Student: The target is a UspA domain-containing protein: MSVAVAVTDSPEGRTALDSAAAEARALDTGLLLINLTLHDLTDDEIPRDLEVTLINRSGRGDRDPVAAVIDELHDHAEVGRLVLGVRSRSRVGKVLLGSVAQRLILRSPVPVLTVRVNRSGA

The starting nanobody, numbered sequentially along its chain, is: EVQLVESGGGVVQPGGSLRLSCAASGFTISNYYMYWYRQAAGIERELIATIALLGRTDYVDSVKGRFTISRDNSENTMYLQMNSLRAEDTGLYYCARRRLANPGTLYWGQGTLVTVSS

Predicted complex (target, then binder):
């Protein structure tokens, strides 16, 4: 069972990538990295100690980002978990879900693990 | 269905050159690390070259400076350019891709035979 991560253009996206990589290492498995950002990832952004399958969006905006992730999860049946980043709002202790994260939680064919960006003000 | 088909092997003299091809289907080659292995008679397959997701290459010492791995993403094909061939380069050459769930397990092609002899 492998781990997928959907990386958004945000601090929580980077936290999700780090967490998914750590989980893949612990499970001794590969990482399906789905790039939802508006730029190509660099070598420094891709874990070098893991087998990584990298999915960039074709034509940037030809598919809705949620649809793109769902399609890739269907195409990779060996993936048992999707990792997403969410932002913690420490002033009220609540988690803000963006529309992409919310839609992925509702539509994902596999369990979704949410990872919080740590923030000061505990 | 994942398939890998190697071609371009043949008989060459020492010092000669060959270019191997690996045609991939069932997946997009640029989304994966891709590998060349070789196998001499009576020996386990040896990893000799790697091309990473963004094009960075790596080689074992015995082939550095003589072999070059590359790919053409528009044709979904990987290549191995082999120059300054030596007798010890004789063997069956395979392209490979790792499985996502179990990276210790690989998809292999059928291999293409390279024979370096005078």
């Amino acid at each position: 069972m492998s781990v997928a991560v959907a990386v958004t253009d945000s601090p929580e996206g980077r936290t999700a990538l780090d967490s998914a990589a750590a989980e893949a290492r612990a499970l001794d498995t590969g990482l399906l990295l789905i790039n939802l950002t508006l730029h190509d990832l660099t070598d420094d952004e891709i874990p070098r100690d893991l087998e990584v399958t990298l999915i960039n969006r074709s034509g940037r905006g030809d598919r809705d980002p949620v649809a793109a992730v769902i399609d890739e999860l269907h195409d990779h049946a060996e993936v048992g978990r999707l990792v997403l980043g969410v932002r913690s709002r420490s002033r009220v202790g609540k988690v803000l879900l963006g529309s992409v994260a919310q839609r992925l939680i509702l539509r994902s064919p596999v369990p979704v693990l949410t990872v919080r960006v740590n923030r000061s003000g505990a | 269905e994942v398939q890998l088909v190697e071609s371009g092997g043949g008989v060459v003299q020492p010092g000669g050159s060959l270019r191997l091809s690996c045609a991939a289907s069932g997946f997009t080659i640029s989304n994966y690390y891709m590998y060349w292995y070789r196998q001499a008679a009576g020996i386990e397959r040896e990893l000799i070259a790697t091309i990473a997701l963004l094009g960075r290459t790596d080689y074992v010492d015995s082939v550095k400076g003589r072999f070059t791995i590359s790919r053409d993403n528009s044709e979904n094909t990987m290549y191995l350019q082999m120059n300054s061939l030596r007798a010890e380069d004789t063997g069956l050459y395979y392209c490979a891709r790792r499985r996502l769930a179990n990276p210790g397990t690989l998809y292999w092609g059928q291999g293409t035979l390279v024979t370096v002899s005078s």

Tutor: Every structure and binding outcome here comes from prediction, not measurement.

Student: The first round is Tyr32His, in the binder's CDR1. The tyrosine rests against target Thr53 and hydrogen-bonds to His76. What happens?

Tutor: The variant is predicted to bind more tightly and becomes the incumbent. His32 keeps the packing and hydrogen-bonds to target Thr53 in place of His76, while binder Tyr35 loses its hydrogen bond to target Glu51. The shorter ring may put a polar group better within reach of the threonine.

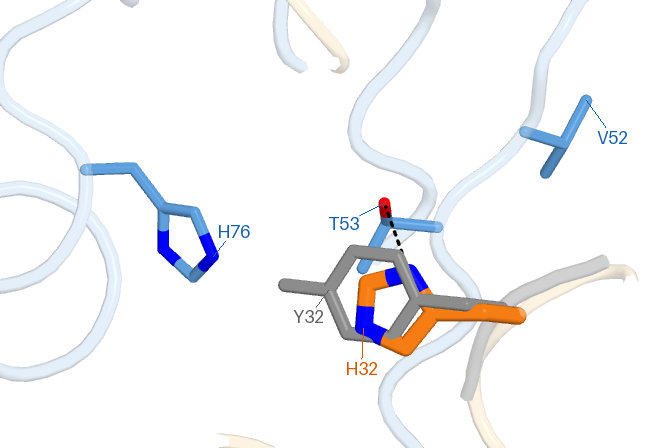
Tyr32His beside target Val52, Thr53 and His76, with the old side chain gray, the new one orange and target residues blue. These views use one predicted model apiece and draw its polar contacts as dashes; the description keeps to bonds found in a majority of the models.

Student: What about Pro103Thr in CDR3, where the proline lies against target Thr29 and Glu51?

Tutor: It is predicted to bind much more weakly, with no reliable placement on the target. Proline restricts the backbone, so it may hold this loop in a shape that threonine cannot maintain.

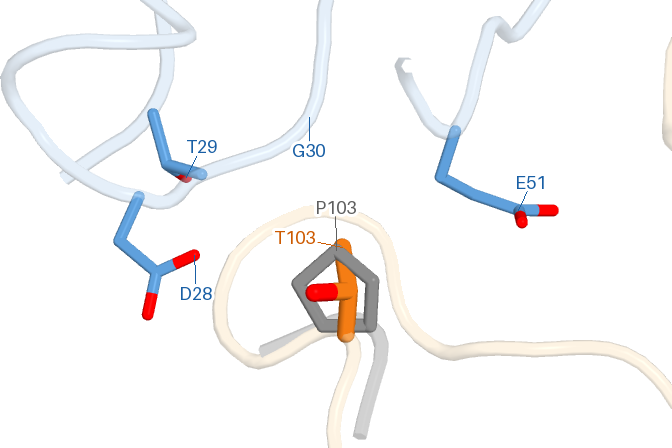
Pro103Thr with target Asp28, Thr29, Gly30 and Glu51.

Student: In CDR2, Arg56 forms a salt bridge with target Asp43. How does Arg56Phe fare?

Tutor: Predicted binding is far weaker, and the complex is too uncertain to describe. Phenylalanine cannot pair with a negative charge, and its hydrophobic ring probably suits this acidic spot on a target helix poorly.

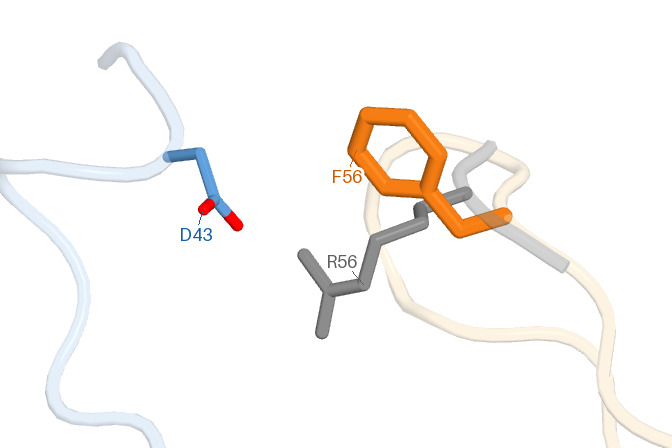
Arg56Phe with target Asp43.

Student: Binder Leu100 touches target Ser2, Gly30, Leu31 and Glu78, and its backbone hydrogen-bonds to Ser2 and Gly30. What does Leu100Thr do?

Tutor: This variant is expected to bind much more weakly. No dependable pose emerges, but a short, polar side chain would plausibly leave the leucine's space underfilled.

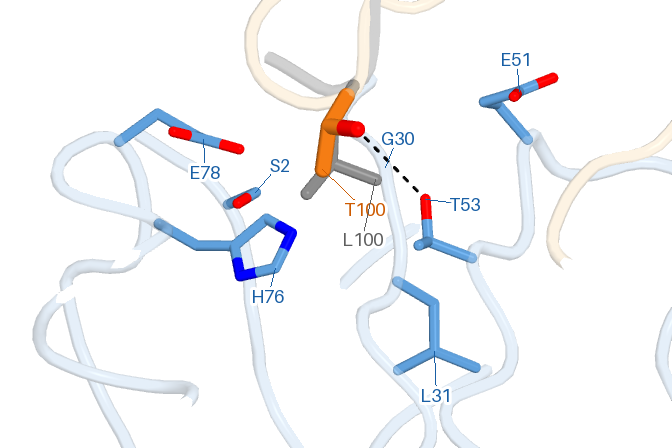
Leu100Thr among target Ser2, Gly30, Leu31 and Glu78.

Student: Next door, Ala101 touches target Glu78, and its backbone hydrogen-bonds to Ser2 and Thr29. What comes of Ala101Tyr?

Tutor: Much weaker predicted binding, without a trustworthy arrangement of the two proteins. The binder's backbone runs close to the target here, so there may be no room for a ring.

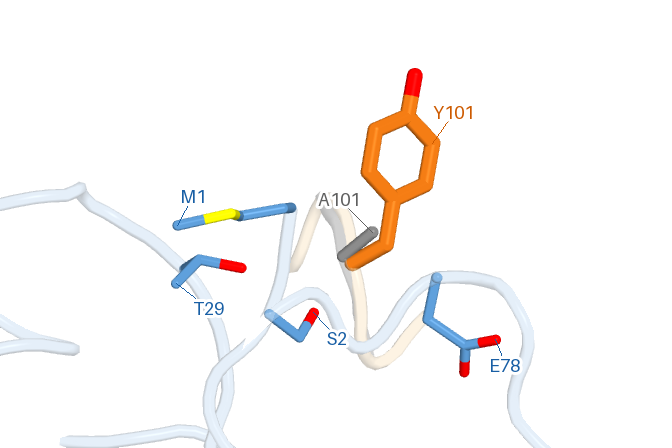
Ala101Tyr near target Met1, Ser2, Thr29 and Glu78.

Student: And Arg98Lys, at a CDR3 arginine that leans on target Glu51?

Tutor: Predicted binding is about the same, so the incumbent keeps arginine. Lysine also rests against Glu51, suggesting that either long, positive side chain serves.

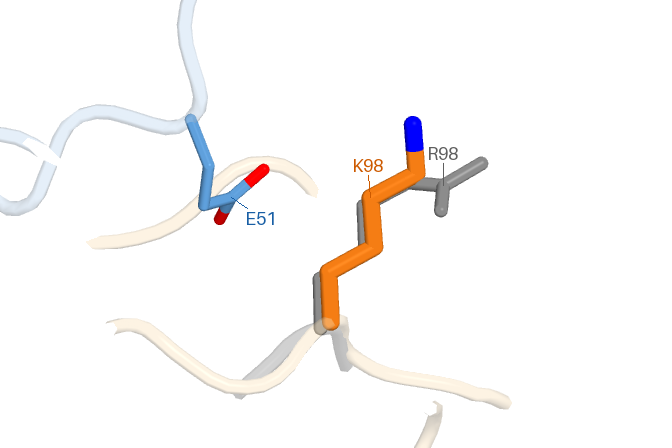
Arg98Lys beside target Glu51.

Student: The next round combines Asn31Tyr/His32Tyr/Leu54Asn/Ala101Gly. Binder Asn31 contacts target Leu54 and Ile55, while the binder's own Leu54 meets target Thr42, Asp43 and Ile46. His32 and Ala101 sit as described. What is the result?

Tutor: The combination is predicted to bind far more weakly and cannot be placed with confidence. It undoes the histidine mutation and makes a packing residue polar, but no single mutation can be blamed.

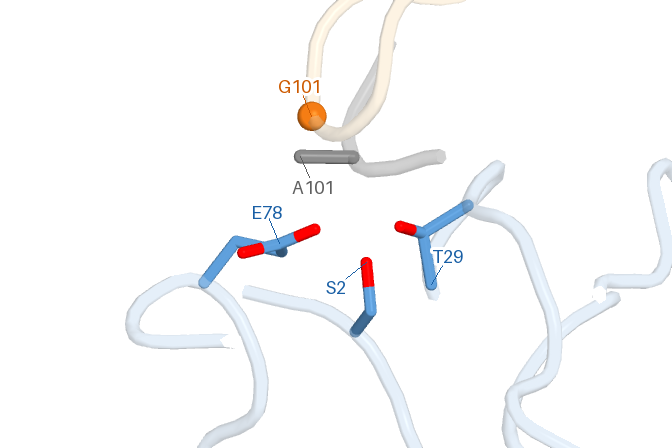
Ala101Gly near target Ser2, Thr29 and Glu78, with the variant laid onto the earlier design's pose.

Student: What if Ala101Gly comes alone, removing the methyl group beside target Glu78?

Tutor: It is predicted to bind more weakly. Gly101 keeps the backbone bond to target Thr29 but loses Glu78, and neither it nor binder Leu100 bonds to target Ser2 any longer. Binder Tyr35 regains its bond to target Glu51 and Leu100 reaches target His76, apparently without making up the difference.

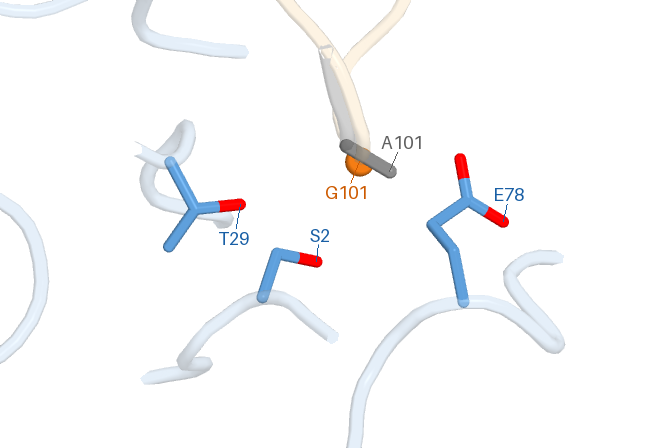
Ala101Gly with target Ser2, Thr29 and Glu78.

Student: And Asn31Tyr alone? The asparagine touches target Leu54 and Ile55, with a backbone-to-backbone hydrogen bond to that leucine.

Tutor: Modelled binding is weaker. Tyrosine retains the same bond and packing partners, so the contacts do not explain the loss.

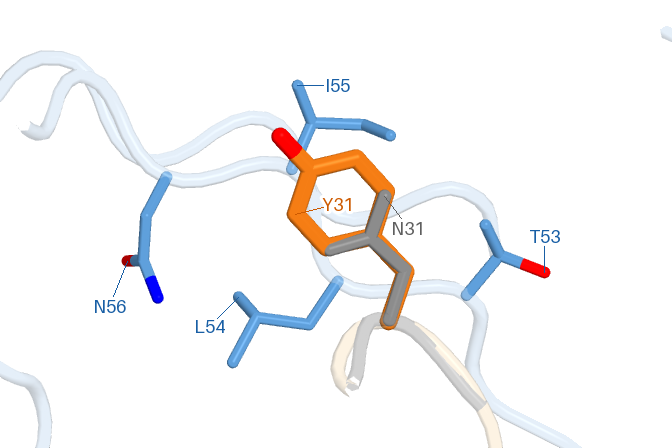
Asn31Tyr alongside target Thr53, Leu54, Ile55 and Asn56.

Student: How about Asn31Val/Leu100Arg/Ala101Gln/Pro103Tyr? It alters that same strand contact and the CDR3 residues around target Thr29 and Gly30.

Tutor: It is predicted to bind much more weakly, and its position on the target is unresolved. Larger side chains may crowd the closely fitted loop, though their effects cannot be separated.

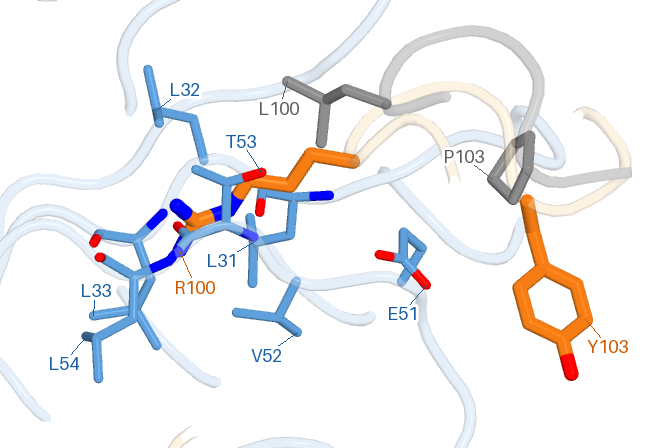
Leu100Arg/Pro103Tyr laid onto the earlier design's pose, near target Leu31, Leu32, Glu51 and Thr53.

Student: Then comes Leu54Phe/Arg56Ser/Ala101Gly/Thr105Leu. Binder Leu54 and Arg56 meet the patch around target Asp43, Ala101 touches target Glu78, and Thr105 has no stable contact. How does it compare?

Tutor: It is expected to bind more weakly than the incumbent. Phe54 keeps the leucine's partners and adds target Leu41 and Leu54, and binder Asn31 gains a hydrogen bond to the latter's backbone. However, Ser56 and Leu105 make no lasting contact, and the bonds to target Ser2 disappear. The setback is smaller than with Arg56Phe, so losing the salt bridge may not be the whole explanation there.

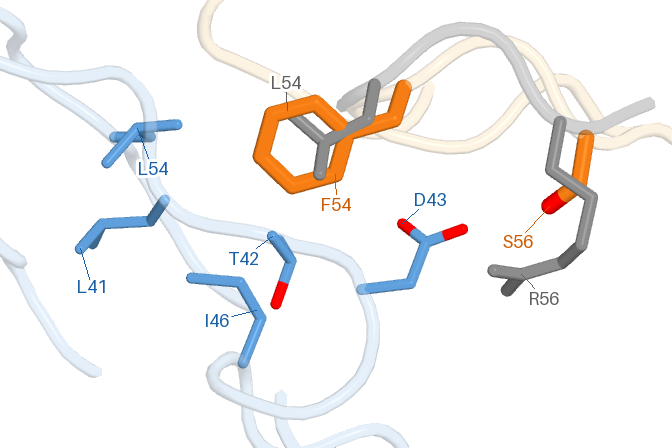
Leu54Phe/Arg56Ser with target Leu41, Thr42, Asp43, Ile46 and Leu54.

Student: What does Leu100Tyr do where the leucine nestles against target Gly30, Leu31 and Glu78?

Tutor: The prediction is far weaker binding, with no credible pose. Taken with threonine, this suggests that the site prefers leucine's size and aliphatic shape.

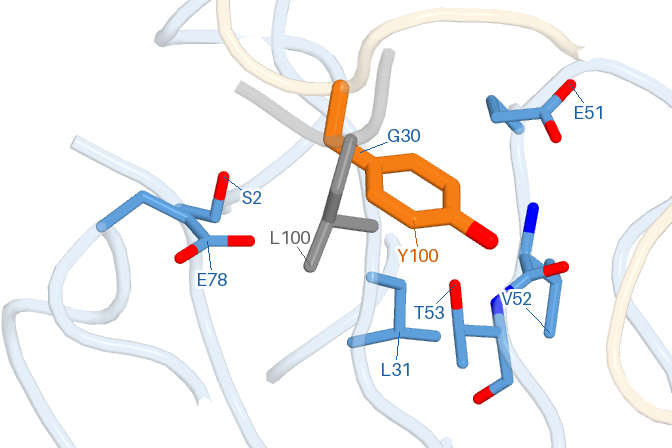
Leu100Tyr laid onto the earlier design's pose, among target Ser2, Gly30, Leu31 and Glu78.

Student: Gly104 in CDR3 has no consistent contact with the target. What happens with Gly104Lys?

Tutor: This variant is predicted to bind more tightly, so the incumbent now carries His32 and Lys104. The lysine only grazes target Asp28. Loose charge attraction or a less flexible backbone could help, but so faint a contact settles neither.

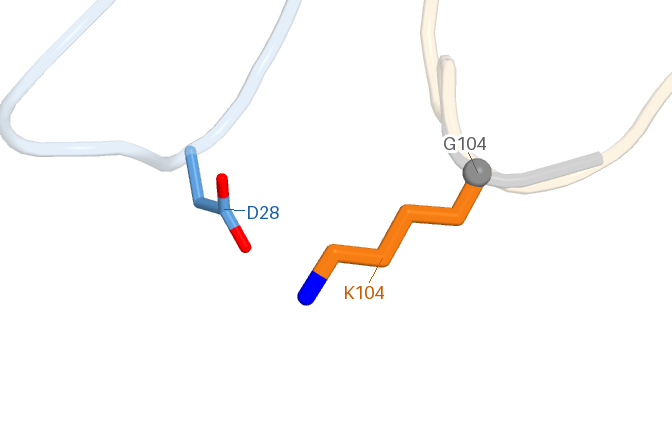
Gly104Lys with target Asp28.

Student: In this incumbent, CDR1's Tyr33 rests on target Val52. How does Tyr33Trp do?

Tutor: It binds more weakly in the prediction. Tryptophan merely brushes target Glu51 and Val52, and binder Leu53 loses contact with target Ile46. The larger ring probably sits less snugly against the strand.

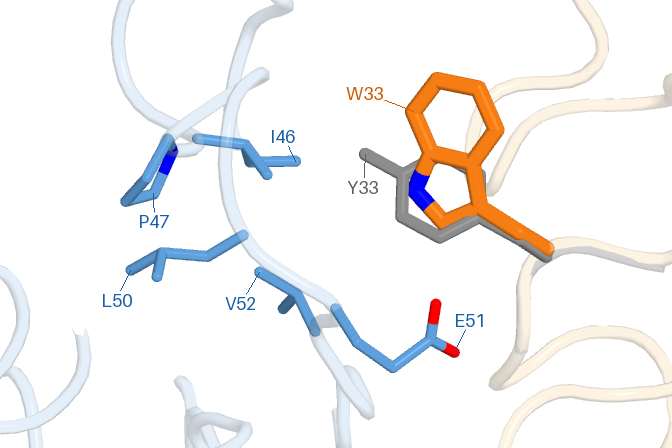
Tyr33Trp near target Ile46, Pro47, Leu50, Glu51 and Val52.

Student: Consider Tyr33Leu/Leu54His/Arg99Thr/Ala101Asp. Besides the binder residues touching target Val52, Ile46 and Glu78, it changes Arg99, which just skims target Glu51. What follows?

Tutor: Predicted binding is much weaker, and no reliable complex results. Aspartate could repel target Glu78, although any of the mutations might contribute.

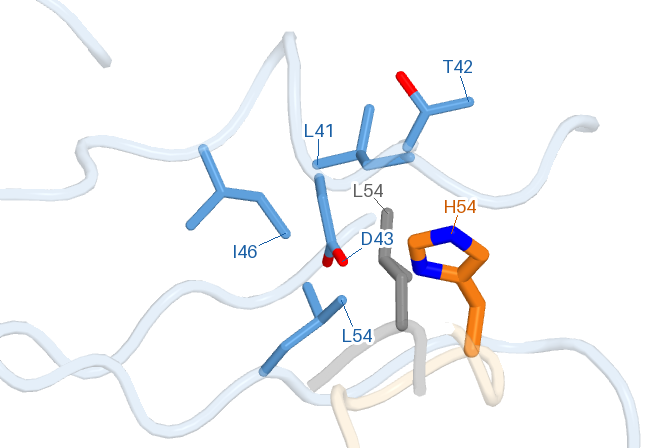
Leu54His amid target Leu41, Thr42, Asp43, Ile46 and Leu54.

Student: And Tyr33Phe/Tyr35Phe/Leu54Ile/Arg98Asn? Binder Tyr33 and Leu54 pack as before, while Arg98 lies against target Glu51 and Tyr35 hardly reaches it.

Tutor: This set is predicted to bind far more weakly, leaving its placement uncertain. Removing hydroxyls and a positive charge may deprive Glu51 of polar partners, but the isoleucine's different branching could also matter.

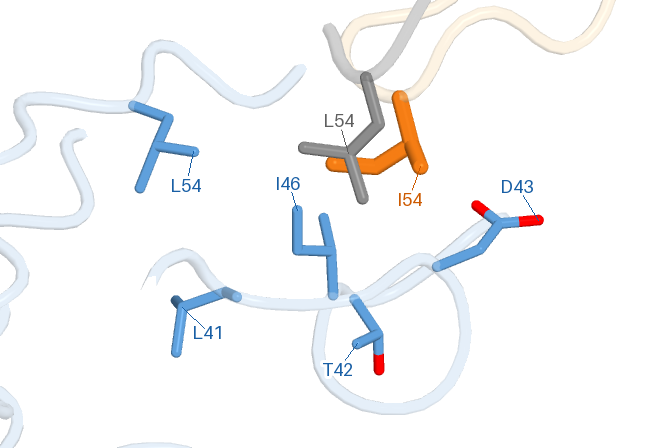
Leu54Ile with target Leu41, Thr42, Asp43, Ile46 and Leu54.

Student: Leu100Thr returns, now alongside Lys104. The leucine still contacts target Ser2, Gly30, Leu31 and Glu78. What happens this time?

Tutor: Again it is expected to bind much more weakly, though now there is a pose to read. Thr100 holds on to target Gly30 and hydrogen-bonds to Thr53, but loses Ser2, Leu31 and Glu78. Binder Ala101 also lets go of target Ser2, while Tyr35 bonds to target Glu51. The added hydrogen bonds seem a poor substitute for leucine's packing.

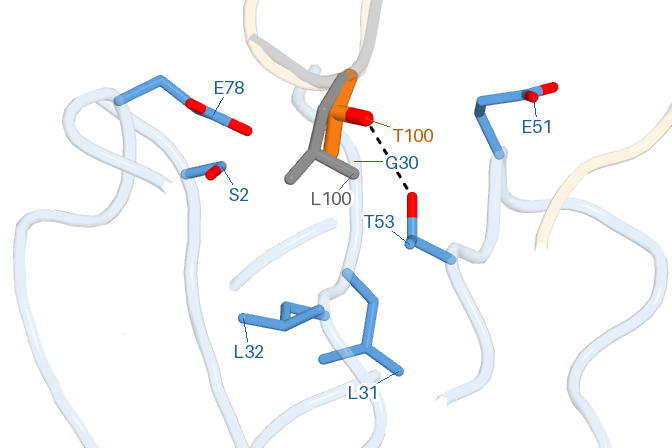
Leu100Thr among target Ser2, Gly30, Leu31, Thr53 and Glu78.

Student: What about Ala101Met, at the alanine that touches target Glu78 and bonds to Ser2 and Thr29?

Tutor: Computed binding is far weaker. Methionine keeps the Thr29 bond and the Glu78 contact but loses the bond to Ser2. As with tyrosine, bulk may push the loop out of position.

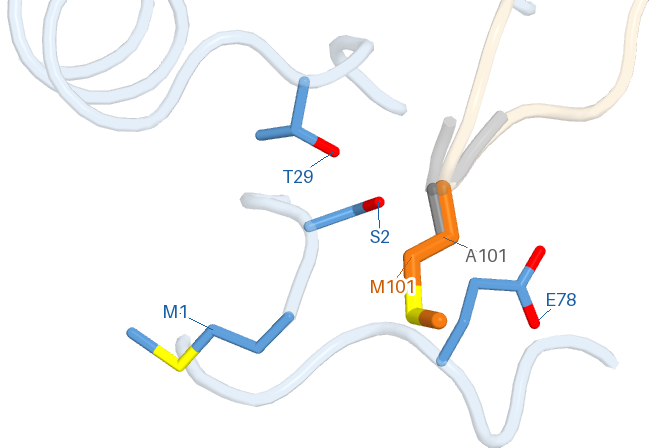
Ala101Met beside target Met1, Ser2, Thr29 and Glu78.

Student: How does Tyr35Arg/Asp58Glu/Arg99His/Ala101Gly fare? Binder Tyr35 and Arg99 only brush target Glu51, Asp58 has no steady partner, and Ala101 meets target Ser2, Thr29 and Glu78.

Tutor: It is predicted to bind more tightly, and all four mutations enter the incumbent. Arg35 forms a salt bridge with target Glu51, whereas Glu58 and His99 make no persistent contact. Gly101 keeps only its bond to target Thr29, and binder Leu100 trades target Ser2 for Thr53. Since Ala101Gly alone is unfavorable in an earlier round, the salt bridge is a plausible source of the gain, but no variant isolates it.

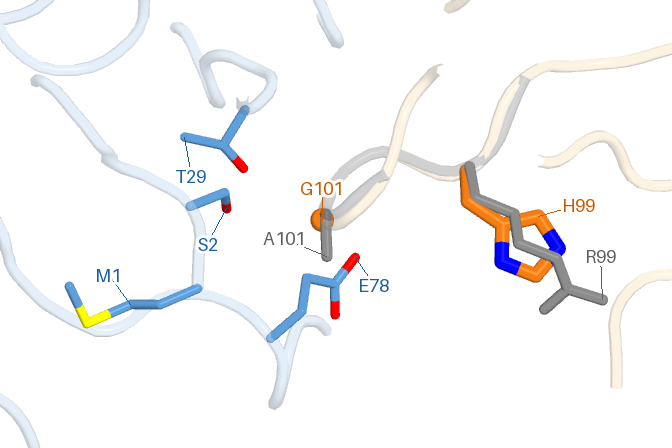
Ala101Gly/Arg99His with target Met1, Ser2, Thr29 and Glu78.

Student: Which design is best overall?

Tutor: That incumbent, which carries Tyr32His/Tyr35Arg/Asp58Glu/Arg99His/Ala101Gly/Gly104Lys. It is predicted to bind much more tightly than the start, with a confidently modelled interface. Its sequence is: EVQLVESGGGVVQPGGSLRLSCAASGFTISNHYMRWYRQAAGIERELIATIALLGRTEYVDSVKGRFTISRDNSENTMYLQMNSLRAEDTGLYYCARRHLGNPKTLYWGQGTLVTVSS

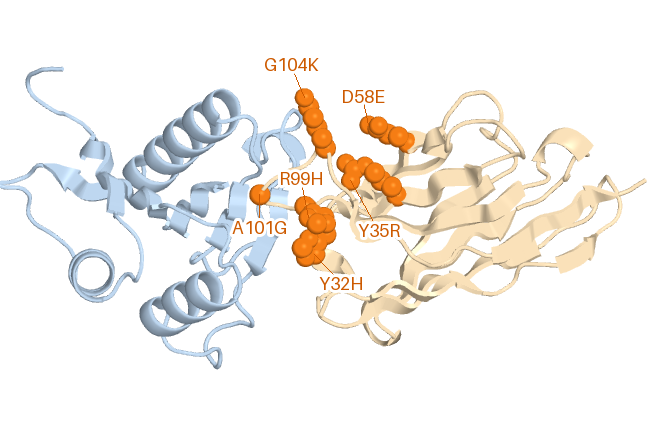
The whole final complex, with the target pale blue, the binder pale orange and side chains that differ from the start as orange spheres.

Student: So what does this target want from a binder?

Tutor: The predictions favor a close fit along the target's Glu51 to Ile55 stretch. Binder Asn31 pairs with its backbone, His32 hydrogen-bonds to target Thr53, and Tyr33 covers target Val52. The binder's Leu53 and Leu54 add hydrophobic packing around target Ile46.

They also favor positive side chains facing the target's acids: Arg56 at Asp43, arginine or lysine at binder position 98 near Glu51, probably Arg35 there too, and Lys104 loosely near Asp28.

In CDR3, they favor Leu100 against target Gly30 and Leu31, Pro103 beside target Thr29, and a tiny residue at 101, where alanine beats glycine as a single comparison. On the binder, they disfavor bulk at 101, threonine or tyrosine at 100, threonine at 103, phenylalanine at 56, tyrosine at 31 and tryptophan at 33.